# A minibinder against a Streptomyces pyridoxamine 5'-phosphate oxidase family protein

Our target is a pyridoxamine 5'-phosphate oxidase family protein from Streptomyces.

Target sequence: MYPNDGFRELERPECLRLLAKVPVGRIVHTRQALPAVLPVNFTLDGDGAVLLRTSAASELARAVDGVVVAFEVDEVDAATHSGWSVVVTGPAMVVTDPAEHERLTRTGPRSWVPSPREVFVRIEPELVTGRELVGGHSLYGVQPAP

Starting binder: SKYLPIKVKDSKGNIKIVKIDKKTLKTTYVVEGNKRIYAFVVGKKGDTVKVLVYEVDVKKNTHKFLKEVTAKLN

This is the structural model for those sequences.
Amino acid sequence: MYPNDGFRELERPECLRLLAKVPVGRIVHTRQALPAVLPVNFTLDGDGAVLLRTSAASELARAVDGVVVAFEVDEVDAATHSGWSVVVTGPAMVVTDPAEHERLTRTGPRSWVPSPREVFVRIEPELVTGRELVGGHSLYGVQPAP
Amino acid sequence: SKYLPIKVKDSKGNIKIVKIDKKTLKTTYVVEGNKRIYAFVVGKKGDTVKVLVYEVDVKKNTHKFLKEVTAKLN
């Protein structure tokens, strides 16, 4: 544990639990060495993998298939100056198994922008890191409520 | 050839080769048990690329920087 800088490092189980609380994250990858970031809605599979639903024709699916990506999720309360962030790093893969596609159609993320042909992208949580900002102190020593 | 081979020594001294697709420059990886060797192209100037290589232990949830490589695509 690092010295108190207002952040607490989170262990993998806590990170995975926090990921389940929020429906939107940011997939981070590169295109010809240029960083790219896209907000997307997601769900977690039962084994902690990140699941996205997107158009089969989308540039995103093609760009990240078989690629090590990062996926960042956070939740911040501006009133209490508290919150957390989690980053999942691992390979993203387009789901090609028909049985898995059917299962995810029933149980996986819903499209917020539907399209005629959709695919699922699965991100394996091979490296999971997170930080929690424990409610800060005011300049006058009054701590915000939780 | 289609691939840029990156040769690295892992934390146990074993030699690993990670192959980067020269056209796409996508981040890539090699799997060995609970270990991964991740290779990231982090810069490009002309035909020269800068690649960072990490070892990841998926069971321990840890990573370690292995090397930086400057290489030519052709």
């Amino acid at each position: 544990m690092y010295p108190n800088d207002g952040f607490r490092e989170l262990e993998r189980p806590e990170c995975l639990r926090l990921l389940a609380k929020v429906p939107v994250g940011r997939i981070v990858h590169t295109r010809q060495a240029l960083p790219a970031v896209l907000p997307v809605n997601f769900t977690l599979d039962g084994d902690g993998a990140v699941l996205l639903r997107t158009s089969a024709a989308s540039e995103l699916a093609r760009a990240v298939d078989g690629v090590v990506v990062a996926f960042e999720v956070d939740e911040v309360d501006a009133a209490t100056h508290s919150g957390w962030s989690v980053v999942v790093t691992g390979p993203a893969m387009v789901v090609t198994d028909p049985a898995e596609h059917e299962r995810l159609t029933r149980t996986g993320p819903r499209s917020w922008v539907p399209s005629p042909r959709e695919v699922f992208v699965r991100i394996e949580p091979e490296l999971v890191t997170g930080r929690e900002l424990v409610g800060g102190h005011s300049l006058y020593g009054v701590q915000p409520a939780p | 050839s289609k691939y840029l081979p990156i040769k690295v020594k892992d934390s146990k001294g074993n030699i690993k080769i990670v192959k980067i697709d020269k056209k796409t420059l996508k981040t890539t990886y090699v799997v060995e048990g609970n270990k991964r060797i991740y290779a990231f192209v982090v810069g490009k100037k002309g035909d020269t690329v800068k690649v960072l290589v990490y070892e990841v232990d998926v069971k321990k949830n840890t990573h370690k920087f292995l090397k930086e490589v400057t290489a030519k695509l052709n």

Every structure and binding outcome we discuss is a computed prediction, not a measurement.

## R36W

For the R36W mutant, the interface with the target is predicted to be far weaker. In the starting design, our first template, binder R36 extends from strand 4 to lie against target E126 and form a salt bridge with it. With tryptophan there, no reliable binding arrangement emerges. A bulky, neutral ring cannot supply that charge pairing, which is a likely reason for the loss.

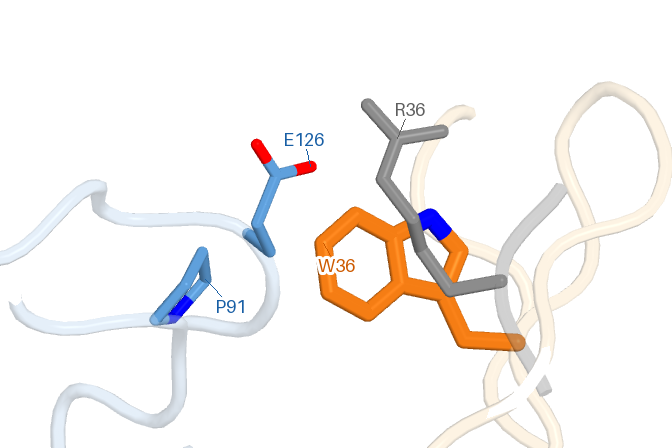
R36W near target P91 and E126, with the old side chain in gray, the new one in orange and target residues in blue. Dashes in these pictures mark polar contacts in a single prediction; a bond that most other predictions lack is treated as absent in the text.

## L25G

L25G is expected to leave binding about as it is. Binder L25 sits in a loop and rests against target Q32, whereas glycine keeps no lasting contact. The backbone hydrogen bonds from binder K23 and T24 to Q32 also go, as does the bond from binder N61 to target R12. Meanwhile, binder K26 gains a hydrogen bond to the backbone of target D65. Either that compensates or the lost contacts contribute little. We keep the template.

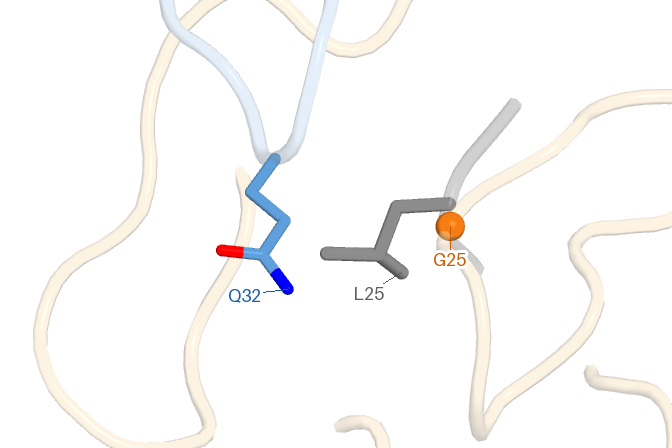
L25G beside target Q32.

## V41W

For V41W, we compute much weaker binding. Binder V41, on strand 4, only grazes target A33, and the tryptophan mutant cannot be placed on the target with confidence. Perhaps the ring needs more room than there is, or perhaps the strand depends on valine, a residue well suited to β-sheets.

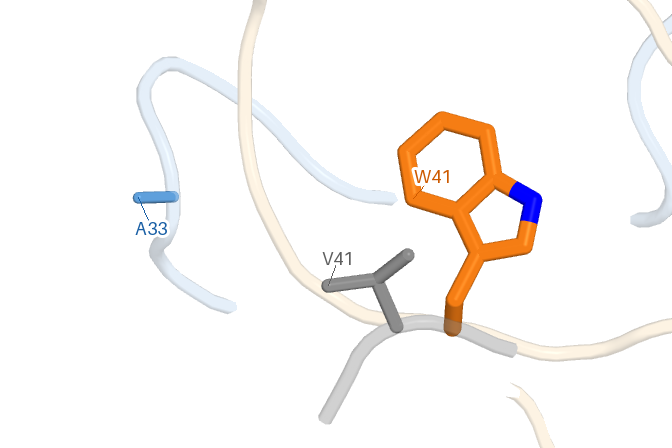
V41W beside target A33.

## T27L and G43A

With T27L and G43A, the complex is likely far looser than with the template. Binder T27, in the loop, touches target V68 and hydrogen-bonds to its backbone, while binder G43 on strand 4 just brushes target A33. The mutant finds no dependable position on the target. Leucine removes a hydroxyl and alanine adds bulk near the target, but we cannot tell which matters.

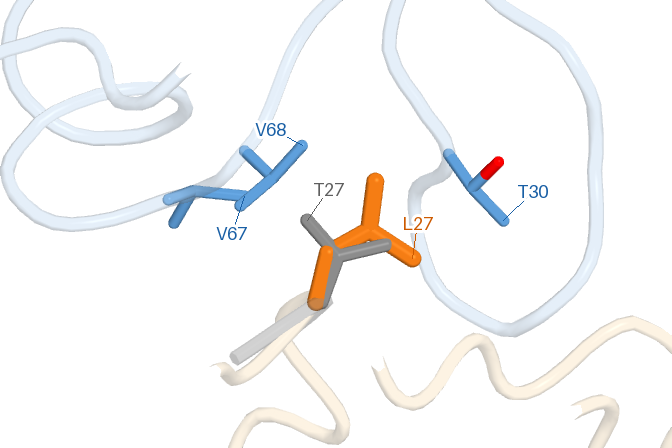
T27L with target T30, V67 and V68.

## K26E and Y29V

For the mutant with K26E and Y29V, the modelled interface is much weaker. Binder K26 hydrogen-bonds to the backbone of target R62 and lies along A63 and V67. Binder Y29, also in the loop, covers target V68 and P91. After the replacements, the binding geometry is uncertain. Glutamate cannot donate lysine's hydrogen bond, and valine offers less surface than an aromatic ring, so either could be responsible.

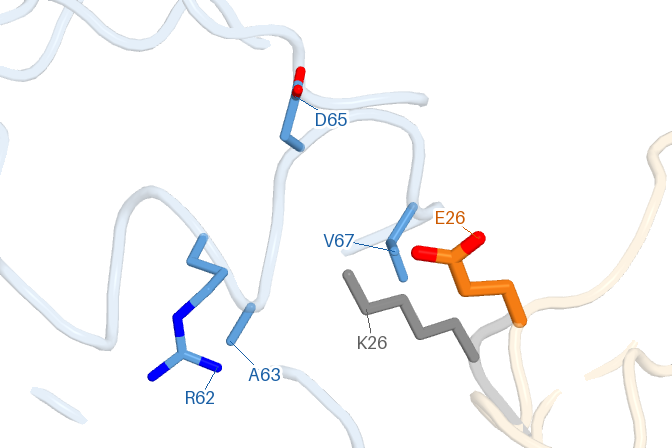
K26E with target R62, A63, D65 and V67.

## V56W

V56W is expected to weaken binding greatly. Binder V56, on strand 5, makes only glancing contact with target E126 and L127, and tryptophan leaves us without a trustworthy model of the complex. Crowding is plausible, since a light contact need not mean there is space to fill.

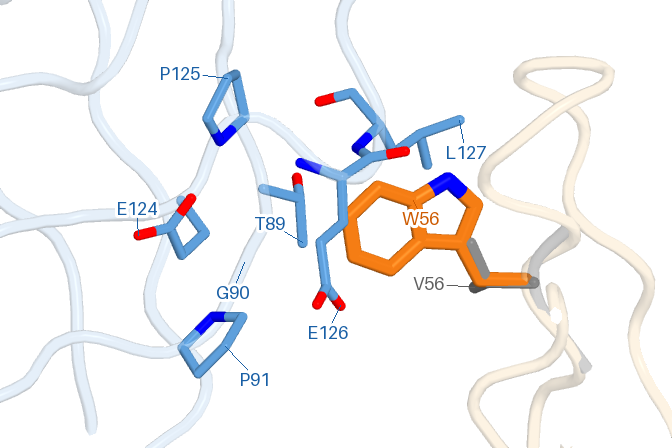
V56W, overlaid on the template's pose, near target residues including P91, E126 and L127.

## N14K and T28N

For N14K with T28N, we compute much tighter binding. Position 14, on binder strand 2, has no persistent target contact as either asparagine or lysine. Binder T28, in the loop, brushes target V68, and asparagine loses even that.

Elsewhere, binder K26 gains a hydrogen bond to the backbone of target D65. But that bond also appears with L25G, without a net benefit, so the contacts do not really explain the gain. The loop may settle differently, though we cannot credit either replacement alone. Both go into our new template.

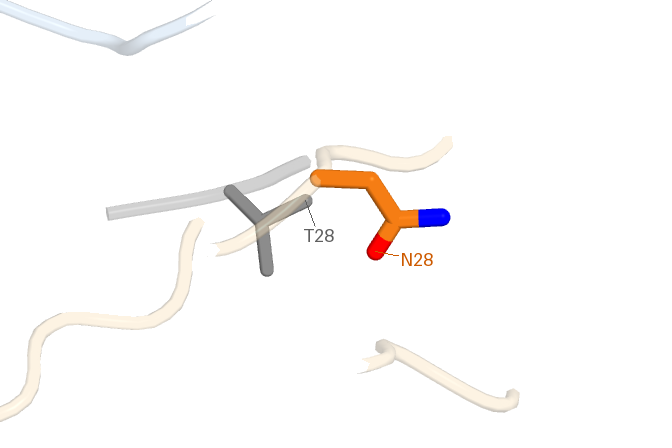
T28N, with no target residue near enough to show.

## S11K

The complex bearing S11K is likely about as tight as the template's. Neither serine nor lysine in this binder loop holds on to the target, so the added charge presumably faces solvent. We keep serine.

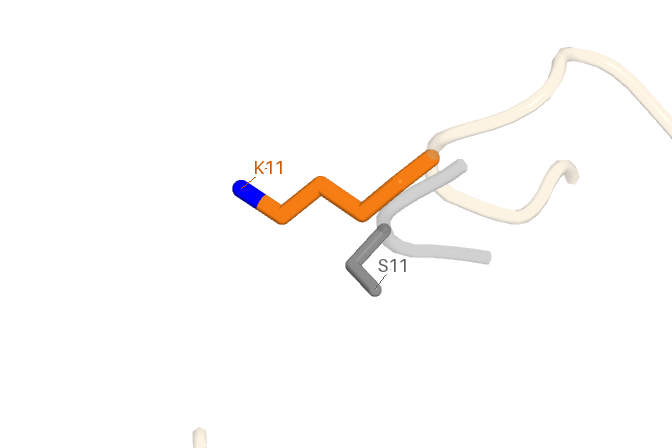
S11K, with no target residue within drawing range.

## R36Q

For the R36Q mutant, the predicted interface is far weaker. The template's salt bridge and close contact with target E126 give way to a complex with no well-defined arrangement. Glutamine is polar and flexible, but shorter than arginine and uncharged. Hydrogen-bonding ability alone seems insufficient here.

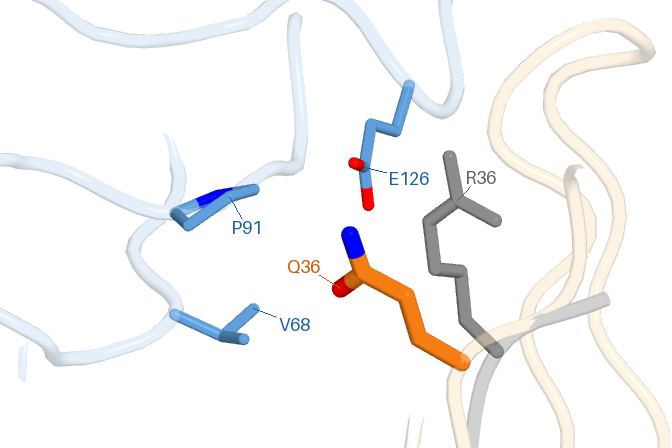
R36Q, overlaid on the template's pose, with target V68, P91 and E126.

## V41E

V41E is expected to weaken binding sharply. Binder V41 lightly touches target T30 and A33 in this template. Glutamate settles against A33 and hydrogen-bonds to its backbone, while binder K23 loses its backbone bond to target Q32.

Notice that a new hydrogen bond does not guarantee a better design. Nor is the lost bond a sufficient explanation, since L25G loses it harmlessly. Taken with V41W, this suggests that the position suits a compact, nonpolar side chain.

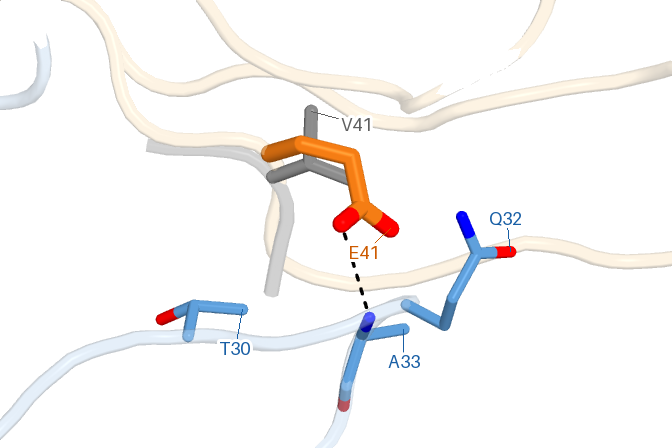
V41E with target T30, Q32 and A33.

## R36K

For R36K, we compute much weaker binding. Lysine preserves the positive charge of binder R36, yet the arrangement built around the salt bridge to target E126 is no longer predicted reliably. We infer that shape matters along with charge: arginine reaches farther, and its flat guanidinium group can engage both oxygens of a carboxylate.

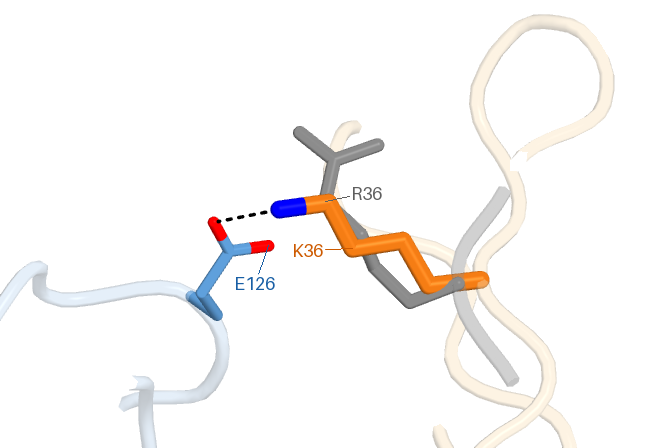
R36K beside target E126.

## R36N and T62I

With R36N and T62I, the complex is likely much looser than with the template. Binder R36 pairs with target E126, and binder T62 on strand 6 skims target L127. The mutant has no convincing placement. Asparagine lacks arginine's charge and reach, making it the natural suspect given the other replacements at 36, but T62I may contribute.

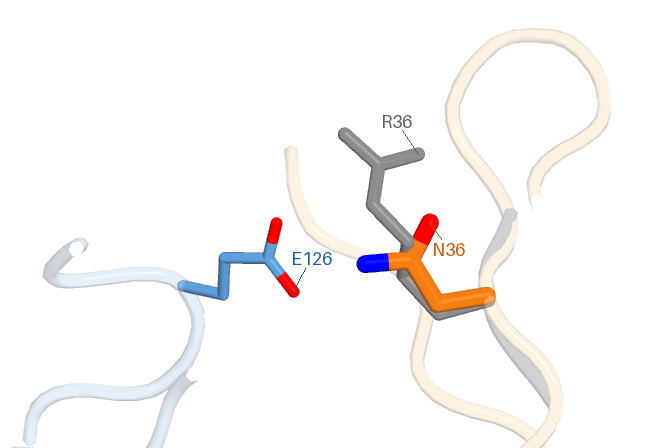
R36N, overlaid on the template's pose, beside target E126.

## I15E and F65L

For the mutant with I15E and F65L, the interface is predicted to bind about as well as before. Binder positions 15 on strand 2 and 65 on strand 6 make no sustained target contact before or after, which probably explains the tolerance. Neither replacement is carried forward.

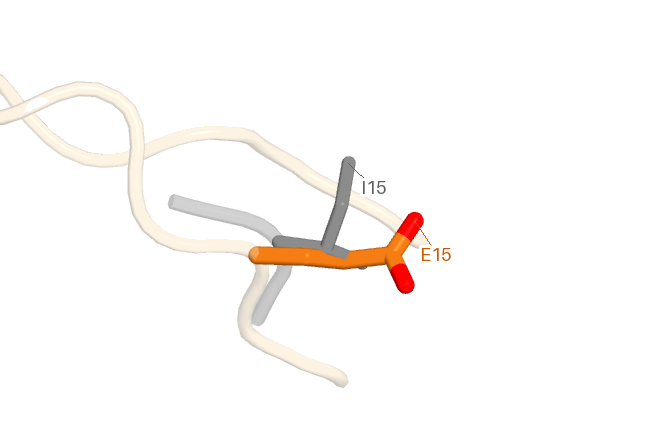
I15E, with no target residue close enough to appear.

## K26D and F40W

K26D with F40W is expected to weaken binding substantially. Binder K26 hydrogen-bonds to the backbones of target R62 and D65 and rests against A63 and V67. Aspartate retains only the V67 contact. On strand 4, binder position 40 meets target V68 as either phenylalanine or tryptophan.

The visible losses are therefore at 26, where a short acid cannot donate to backbone carbonyls and may be repelled by D65. That fits the K26E mutant too, although both carry a second replacement, and here the larger ring could share the blame.

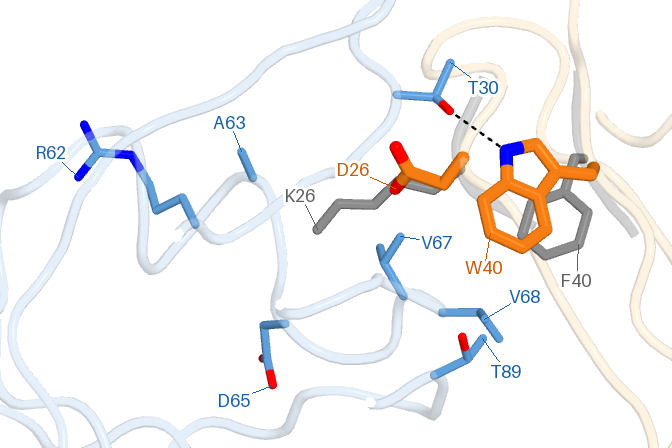
K26D and F40W among target residues including R62, A63, D65, V67 and V68.

## N61E

For N61E, we compute weaker binding. In this template, binder N61 on strand 6 hydrogen-bonds to the backbone of target V128. Glutamate gives that up to lie against target R12 and form a salt bridge. The exchange looks attractive, but an exposed charge pair competes with water and may be worth less than a well-placed backbone bond.

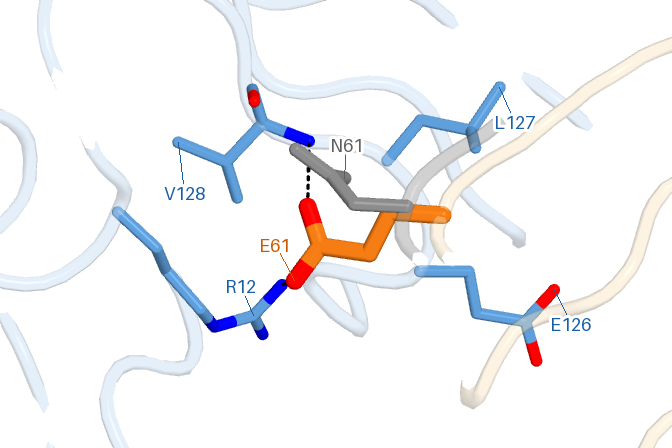
N61E with target R12, E126, L127 and V128.

## T27V

The complex bearing T27V is likely tighter than the template's. Binder T27 bonds to the backbone of target V68 in the starting design, but in this template it only grazes target G66 and V67. Valine does the same, so the contacts leave the gain unexplained.

Valine keeps threonine's branched shape while swapping a hydroxyl for a methyl, which may help once that hydroxyl has no target partner. The earlier T27L adds a differently shaped side chain, on another template and alongside G43A, so it is no direct comparison. We keep T27V.

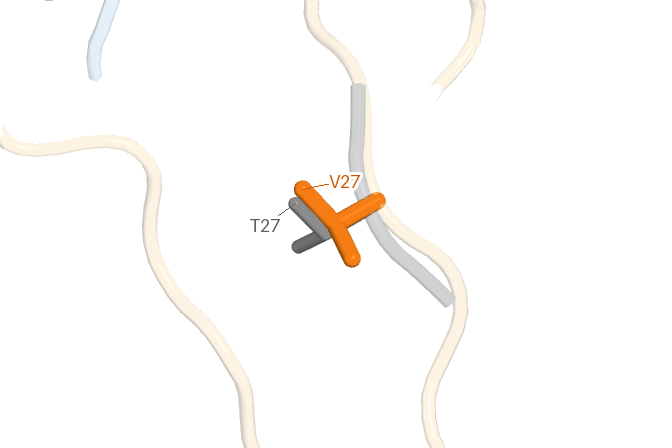
T27V, with no target residue near enough to draw.

## The final design

Our best design carries N14K, T27V and T28N. It has a confidently modelled interface and is predicted to bind far better than the starting design.

Final binder: SKYLPIKVKDSKGKIKIVKIDKKTLKVNYVVEGNKRIYAFVVGKKGDTVKVLVYEVDVKKNTHKFLKEVTAKLN

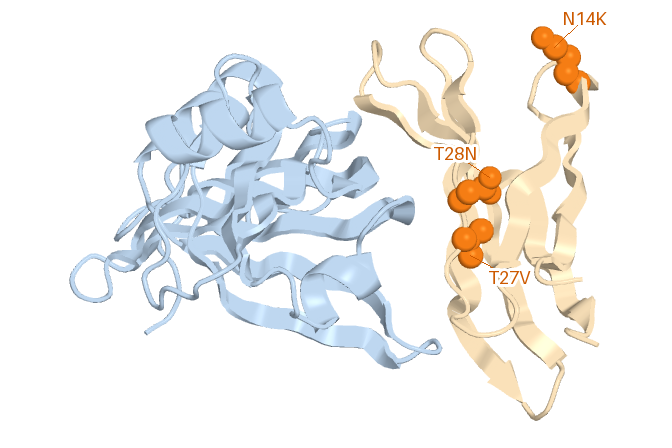
The final complex, with the target in pale blue, the binder in pale orange and the side chains that differ from the start as orange spheres.

So what does this target want? The predictions most clearly favor arginine at binder position 36, paired with target E126, which binder Y38 also hydrogen-bonds. Tryptophan, glutamine and even lysine fare much worse at 36.

Around that pair, the models place the aromatic binder residues Y29, Y38 and F40 over target V68, with Y29 also reaching P91. Binder V56 and H63 meet target L127, and binder V58 meets E126. The predictions favor side chains that can hydrogen-bond to the target's backbone: asparagine at 61 for V128 and, less certainly, lysine at 26 for R62 and D65. Binder residues 23 to 25 hold target Q32, though those contacts appear dispensable in the starting design.

At the margins, the predictions favor compact valines at binder positions 27, 41 and 56, along with the K14 and N28 pair. They argue against tryptophan at 41 or 56, and against acids at 41, 61 and probably 26, even where an acid makes a new contact.